# Mutating a nanobody against a HIT domain-containing protein

The target is a HIT domain-containing protein.

Target sequence: MSQTYDQDNIFAKLLRNEIPSIRVYEDDDVVAFMDVMPQTTGHTLVVPKKASRNILDADPQILEATIKIVQKIAKAIKKAFNAEGITILQFNEKSGGQTVFHLHFHVMPRFEGDKLLAHNDTMETSENLEKAAQKIREAL

Starting nanobody, numbered sequentially rather than by an antibody scheme: QLQLVESGGGLVQAGGSLRLSCTASGSMKFMGWFRQGPGKEREFVAVIDRSGRGTYYVDSVKGRFTISRDNAKNTLYLQMNSLKSEDTAVYYCAAGRNPYLEDPYWGKGTRVTVSS

Predicted structure:
Amino acid sequence: MSQTYDQDNIFAKLLRNEIPSIRVYEDDDVVAFMDVMPQTTGHTLVVPKKASRNILDADPQILEATIKIVQKIAKAIKKAFNAEGITILQFNEKSGGQTVFHLHFHVMPRFEGDKLLAHNDTMETSENLEKAAQKIREAL
Amino acid sequence: QLQLVESGGGLVQAGGSLRLSCTASGSMKFMGWFRQGPGKEREFVAVIDRSGRGTYYVDSVKGRFTISRDNAKNTLYLQMNSLKSEDTAVYYCAAGRNPYLEDPYWGKGTRVTVSS
């Protein structure tokens, strides 16, 4: 089991409400919230509350609870945005593309011929994120 | 090494307004404000992106505080209206590379005291 988990990583802080988030779902085990620099409109993060760095050190029971919510969110996003497809990503360690070291799943609506936006210096506005979040909440 | 200098703090009556400024020695993607009240940990207040349009606020200040920036002057602002005694704190300017201002550059702080 990996032992390197930083209690002050940004998702840990977000889960403690030290950083604001626009949440679309929450239960005892899992939170889902809007990505503030979305690669597609509706890009949502699904994050288990229990501390784990990534899939390599996660409690299997937490993974089971989390994947059910990933499915729930994916169905809601597909409905809310009339998406033709869904991309789900989960990265493990720097060489695997991980940049925030708290286990999380990206869930993104996709359309034929679309391209994922590159990471940039610009956040989506809170107004637009709240509008997208409301569509997702209504489709849950 | 980025330098951040805050100004505009002071004593104000509850219900009043203040405008804080922070002048930076260079440009950063994200800038924001944190504050530390008496006996409390430093807490997030607001963040703004390079464009000036992407903004986020802690719930306790939403609707009362407005963050803005002037990129030509490398200056960050916090307009604080309808001030409450709970807003009493040292306010710190922060600048960083991500929207959560993780591991940012810090200013020295400017004190705001709200009296009832």

Nothing here is measured in a lab: every structure and every outcome is a computed prediction.

## 1. R97→E

The starting nanobody is our first reference, the design a mutant has to beat. R97→E reverses a charge in CDR3, the binder's third binding loop, where the arginine makes no lasting contact with the target.

The predicted call is improved binding. Glutamate has no stable partner either, and a salt bridge between binder K29 and target D121 disappears, so the contacts do not explain the gain. R97→E is carried forward in the new reference.

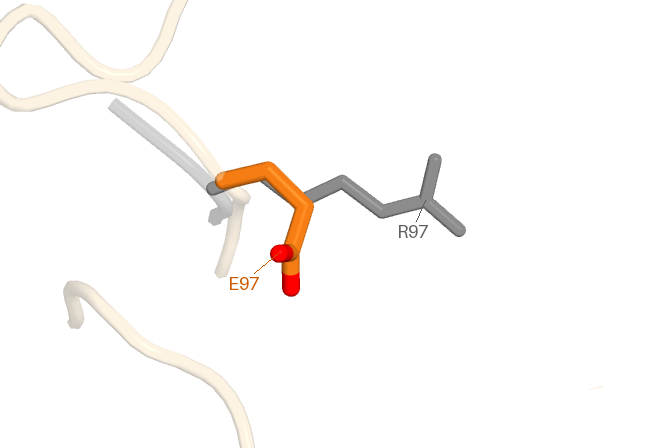
R97→E, with the old side chain in gray and the new one in orange; target residues, blue in close-ups, are too distant to appear here. Only one of the repeated predictions is pictured each time, with dashes for its possible hydrogen bonds; some don't hold up in repeat predictions, and the text doesn't count them.

## 2. K29→R

Binder K29, in CDR1, rests against target D121. Arginine keeps the positive charge but spreads it over a broader, flatter tip.

The computed consequence for complex formation is a loss. The mutant cannot be placed on the target with confidence, so the cause is uncertain, though positive charge alone seems insufficient here. The reference keeps its lysine.

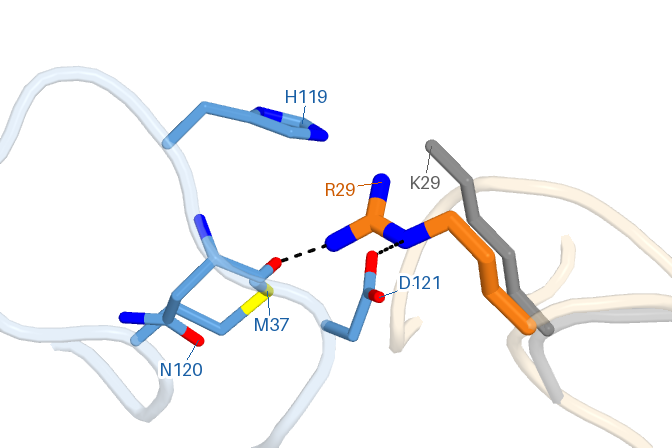
K29→R beside target M37, H119, N120 and D121.

## 3. Y100→L

In CDR3, the ring of binder Y100 lies on a hydrophobic patch formed by target I10, I19 and V36. Leucine offers a smaller, branched hydrocarbon in its place.

With Y100→L, the binder is predicted to bind much less tightly. No reliable arrangement of the complex emerges. A reasonable inference is that the patch needs the reach and flat face of a ring, which leucine cannot supply. The mutation is dropped.

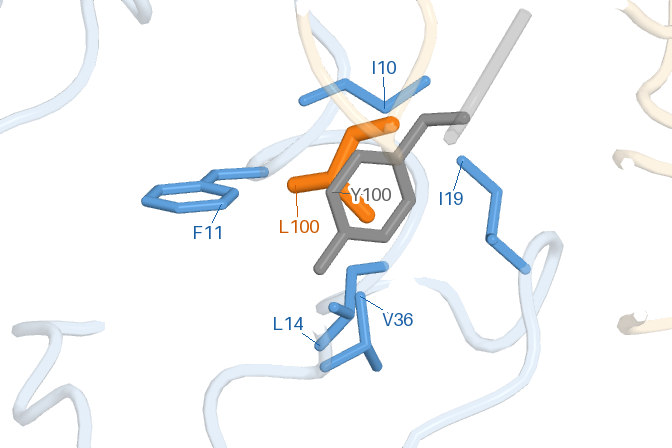
Y100→L among target I10, F11, L14, I19 and V36.

## 4. G54→V

Binder G54 sits in CDR2 and only grazes target M123. Valine adds a branched, nonpolar side chain near that methionine.

Introduced into the reference, G54→V produces a large loss in modelled binding. The mutant's position on the target is uncertain. There may be too little room for a side chain, or the loop may need a backbone shape that glycine adopts easily and valine resists. G54 stays.

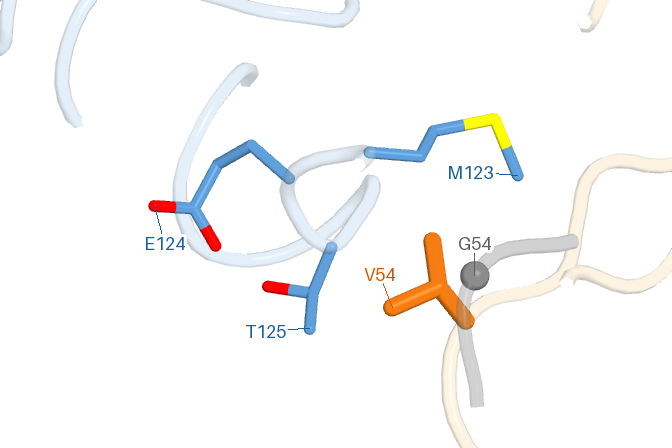
G54→V next to target M123, E124 and T125.

## 5. G54→E

The same glycine, with its glancing contact to target M123, now becomes glutamate, which is longer and more flexible than valine and negatively charged.

Against the reference, G54→E is predicted to leave the nanobody a much poorer binder. Again there is no trustworthy complex to inspect. Repulsion from target E124 could contribute, but uncharged valine also fares badly, so crowding or loop strain is the simpler explanation. The reference is unchanged.

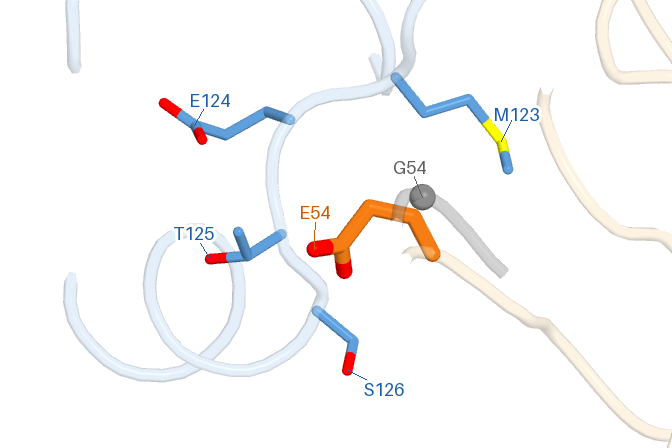
G54→E alongside target M123, E124, T125 and S126.

## 6. Y100→F

Binder Y100, which meets target I10, I19 and V36, becomes phenylalanine. This keeps the ring and removes its hydroxyl.

Judged against the reference, this mutant's predicted hold on the target is far firmer. F100 retains the tyrosine's contacts and also reaches target P20, while binder E102 gains a hydrogen bond to the backbone of target I10.

Without a polar hydroxyl to accommodate, the ring probably settles more fully into the nonpolar patch. Together with the leucine result, this suggests that the site rewards both aromatic shape and a hydrocarbon tip. Y100→F joins R97→E in the reference.

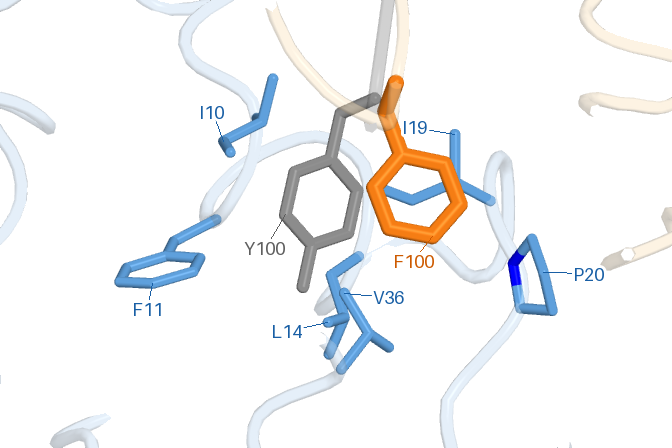
Y100→F among target I10, F11, L14, I19, P20 and V36.

## 7. V47→L

Binder V47, on the strand leading into CDR2, makes only light contact with target M123 in the reference. Leucine adds a carbon and moves the branch point away from the backbone.

The prediction is sharply weakened binding, with no dependable placement of the mutant. Leucine may crowd target M123 or disturb the binder residues around it: a light contact need not mean there is space to fill. V47 is retained.

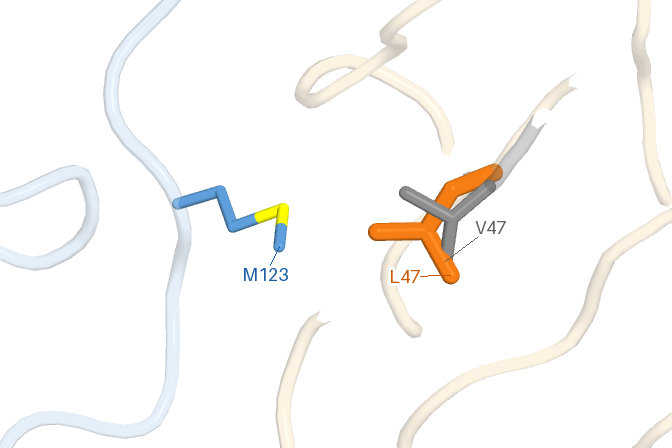
V47→L near target M123.

## 8. D49→H

In CDR2, binder D49 sits against target T122 and M123 and hydrogen-bonds to the backbone of M123. Histidine replaces its compact carboxylate with a larger, mostly neutral ring.

For complex formation, the computed result is a large loss. H49 still touches target M123, but no longer T122, and its hydrogen bond goes to the backbone of D121 instead. Binder K29 regains its salt bridge with target D121, and binder R53 meets target T125. Meanwhile, binder F30 and R50 stop nestling against D121, and the backbone-to-backbone hydrogen bond between R50 and D121 breaks.

The ring seems to shift how this stretch of the target lies on the binder, and the new contacts apparently do not make up for the lost ones. D49 stays.

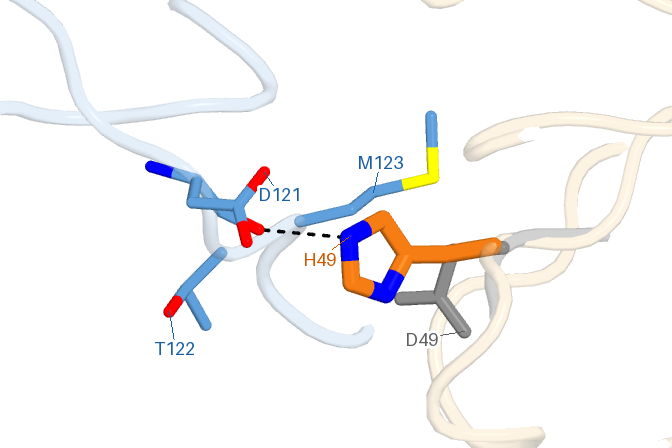
D49→H beside target D121, T122 and M123.

## 9. E102→D

Binder E102, in CDR3, leans on target I10 and hydrogen-bonds to its backbone. Aspartate carries the same charge on a side chain one carbon shorter.

With E102→D, the binder is expected to bind less tightly. D102 still touches I10, but the hydrogen bond is gone, probably because the carboxylate no longer reaches the backbone. The reference keeps glutamate.

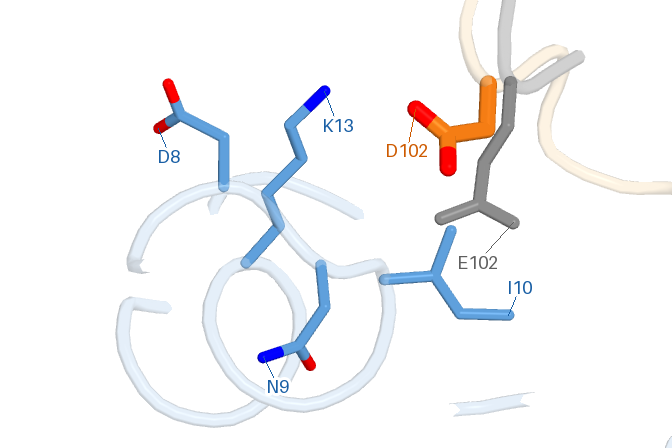
E102→D near target D8, N9, I10 and K13.

## 10. Y56→F

Binder Y56, at the far end of CDR2, contacts target V36, M123, S126 and L129 and forms a hydrogen bond to the backbone of E124. Phenylalanine removes only the hydroxyl.

Placed in the reference, Y56→F produces a large drop in predicted binding. The ring keeps the same neighbours, but the hydrogen bond is lost, which makes that bond the likely cause. The same chemical change has the opposite effect at position 100, so the value of a hydroxyl appears to depend on whether it has a partner. Y56 is kept.

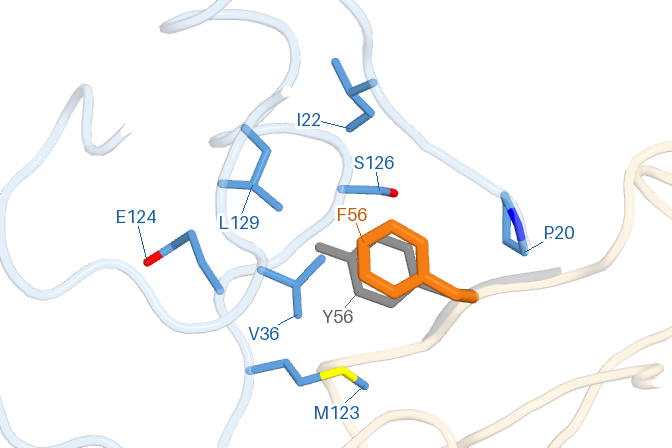
Y56→F surrounded by target P20, I22, V36, M123, E124, S126 and L129.

## 11. P99→M

Binder P99, in CDR3, tucks against target V36, M37 and M123. Methionine is also nonpolar, but is long and flexible where proline is compact and rigid.

Compared with the reference, P99→M is predicted to make a far poorer binder. Its contacts cannot be read with confidence. Proline may both fit this surface and hold the loop in a shape that presents neighbouring F100 to the target, and methionine could upset either role. The mutation is set aside.

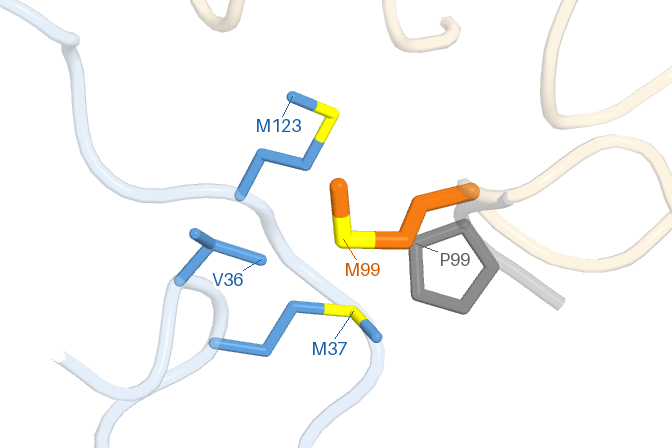
P99→M next to target V36, M37 and M123.

## 12. D49→N

Binder D49, which contacts target T122 and M123 and bonds to the M123 backbone, now becomes asparagine. The size is nearly the same, but a neutral amide replaces the charged group.

The mutant's modelled hold on the target is much looser than the reference's, and no convincing complex is found. Since histidine and asparagine both lose heavily, bulk alone is an unlikely explanation. The position probably depends on the carboxylate, a strong hydrogen-bond acceptor for a backbone NH. Aspartate remains.

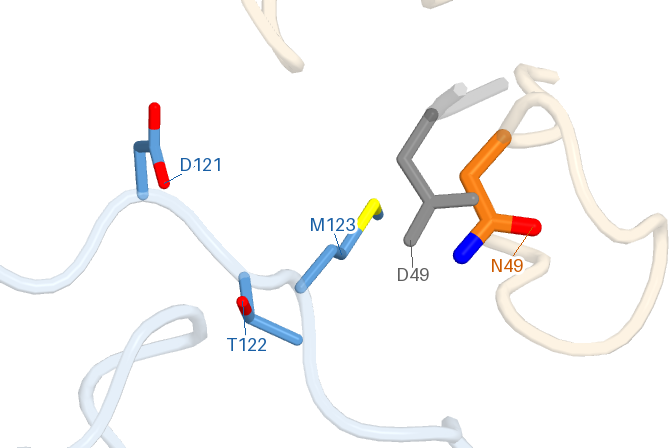
D49→N beside target D121, T122 and M123.

## 13. K29→R

K29→R is now made in a reference that contains F100. Here too, the binder's lysine lies against target D121.

The computed call is weakened binding. This time the contacts are readable: R29 forms a salt bridge with target D121 and a hydrogen bond to the backbone of N120, while binder F30 loses its contact with D121. The broader arginine may displace that packing, and polar bonds near solvent often add little because water competes for them. K29 stays, having outperformed arginine in both backgrounds.

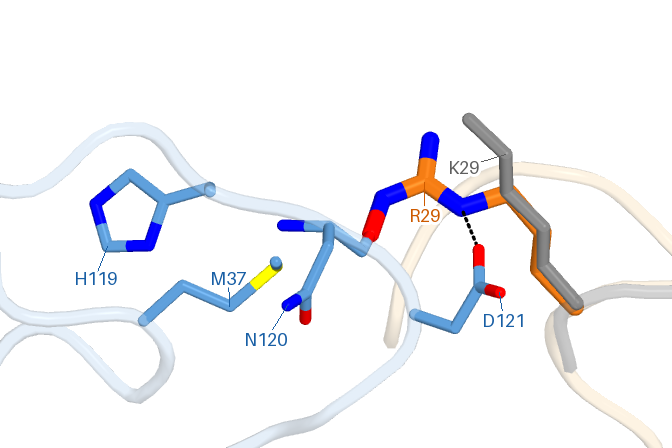
K29→R with target M37, H119, N120 and D121.

## 14. G54→N

Binder G54, just brushing target M123, becomes asparagine, a polar residue that often tolerates the backbone angles of glycine in turns.

The predicted effect on complex formation is a large loss. N54 contacts target M123 and hydrogen-bonds to its backbone, but binder R50 loses both its packing and its backbone-to-backbone bond with target D121, as it does with D49→H. With valine and glutamate also unfavorable, a side chain at 54 probably disturbs the fit between CDR2 and the target. Glycine is retained.

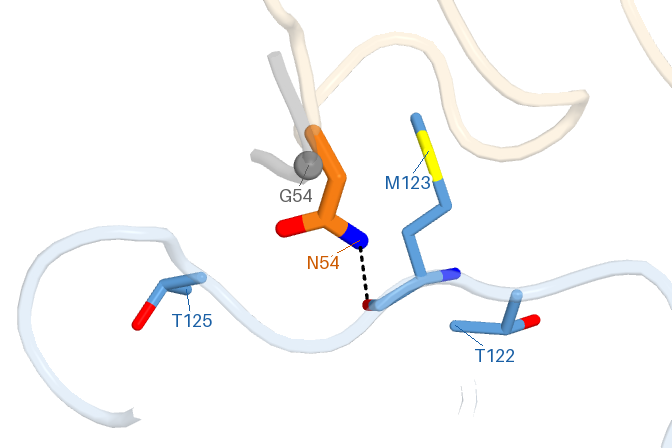
G54→N near target T122, M123 and T125.

## 15. Y56→R

Binder Y56 lies among target V36, M123, S126 and L129 and bonds to the backbone of E124. Arginine can also donate hydrogen bonds, but replaces the aromatic ring with a flexible, charged chain.

With Y56→R, the binder is predicted to bind far less tightly, and its placement becomes unreliable. Arginine probably suits these largely nonpolar neighbours poorly and cannot reproduce the geometry of the tyrosine's hydrogen bond. The reference keeps Y56.

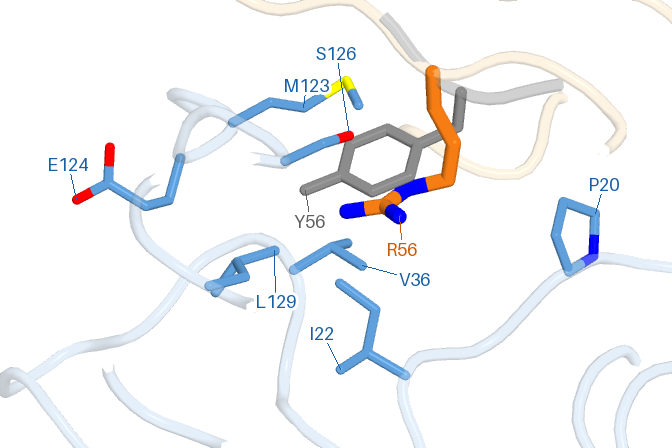
Y56→R surrounded by target P20, I22, V36, M123, E124, S126 and L129.

## What this target wants from a binder

The best design carries R97→E and Y100→F. It is predicted to bind far better than the starting nanobody, and its interface is modelled with confidence.

Final sequence: QLQLVESGGGLVQAGGSLRLSCTASGSMKFMGWFRQGPGKEREFVAVIDRSGRGTYYVDSVKGRFTISRDNAKNTLYLQMNSLKSEDTAVYYCAAGENPFLEDPYWGKGTRVTVSS

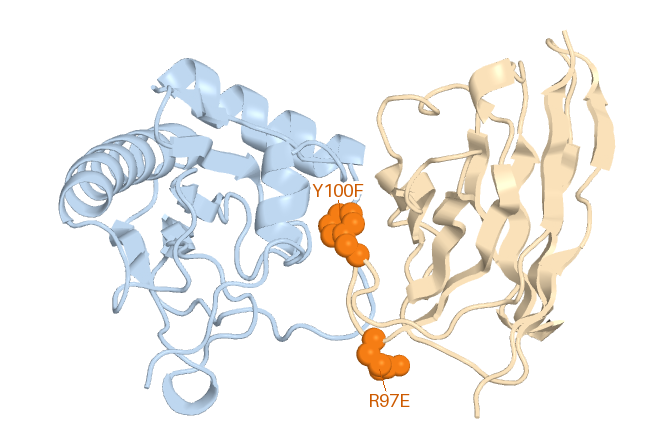
The whole final complex, with the target in pale blue, the binder in pale orange and the side chains from R97→E and Y100→F as orange spheres.

The predictions favor closely fitted nonpolar side chains on the target's hydrophobic surface. Binder F100 covers target I10, I19, P20 and V36, and is preferred to both tyrosine and leucine. Compact binder P99 meets target V36, M37 and M123. Binder F44 adds contact with target I19 and P20, and binder F30 with target M37, D121 and M123, although neither is tested by mutation.

They also favor precise hydrogen bonds to the target's backbone: an aspartate at binder position 49 for target M123, a tyrosine at 56 for target E124, and a glutamate at 102 for target I10. Binder R50 holds target D121 through a backbone bond and a salt bridge, and the mutants seen to lose that backbone bond fare much worse. Glutamate is preferred to arginine at binder position 97, for reasons the contacts do not reveal.

The predictions argue against extra bulk at binder K29, V47, G54 and P99, and against seemingly conservative swaps that shorten or alter a hydrogen-bonding group. They favor preserving the fit along target D121 to E124 over adding new contacts at its expense.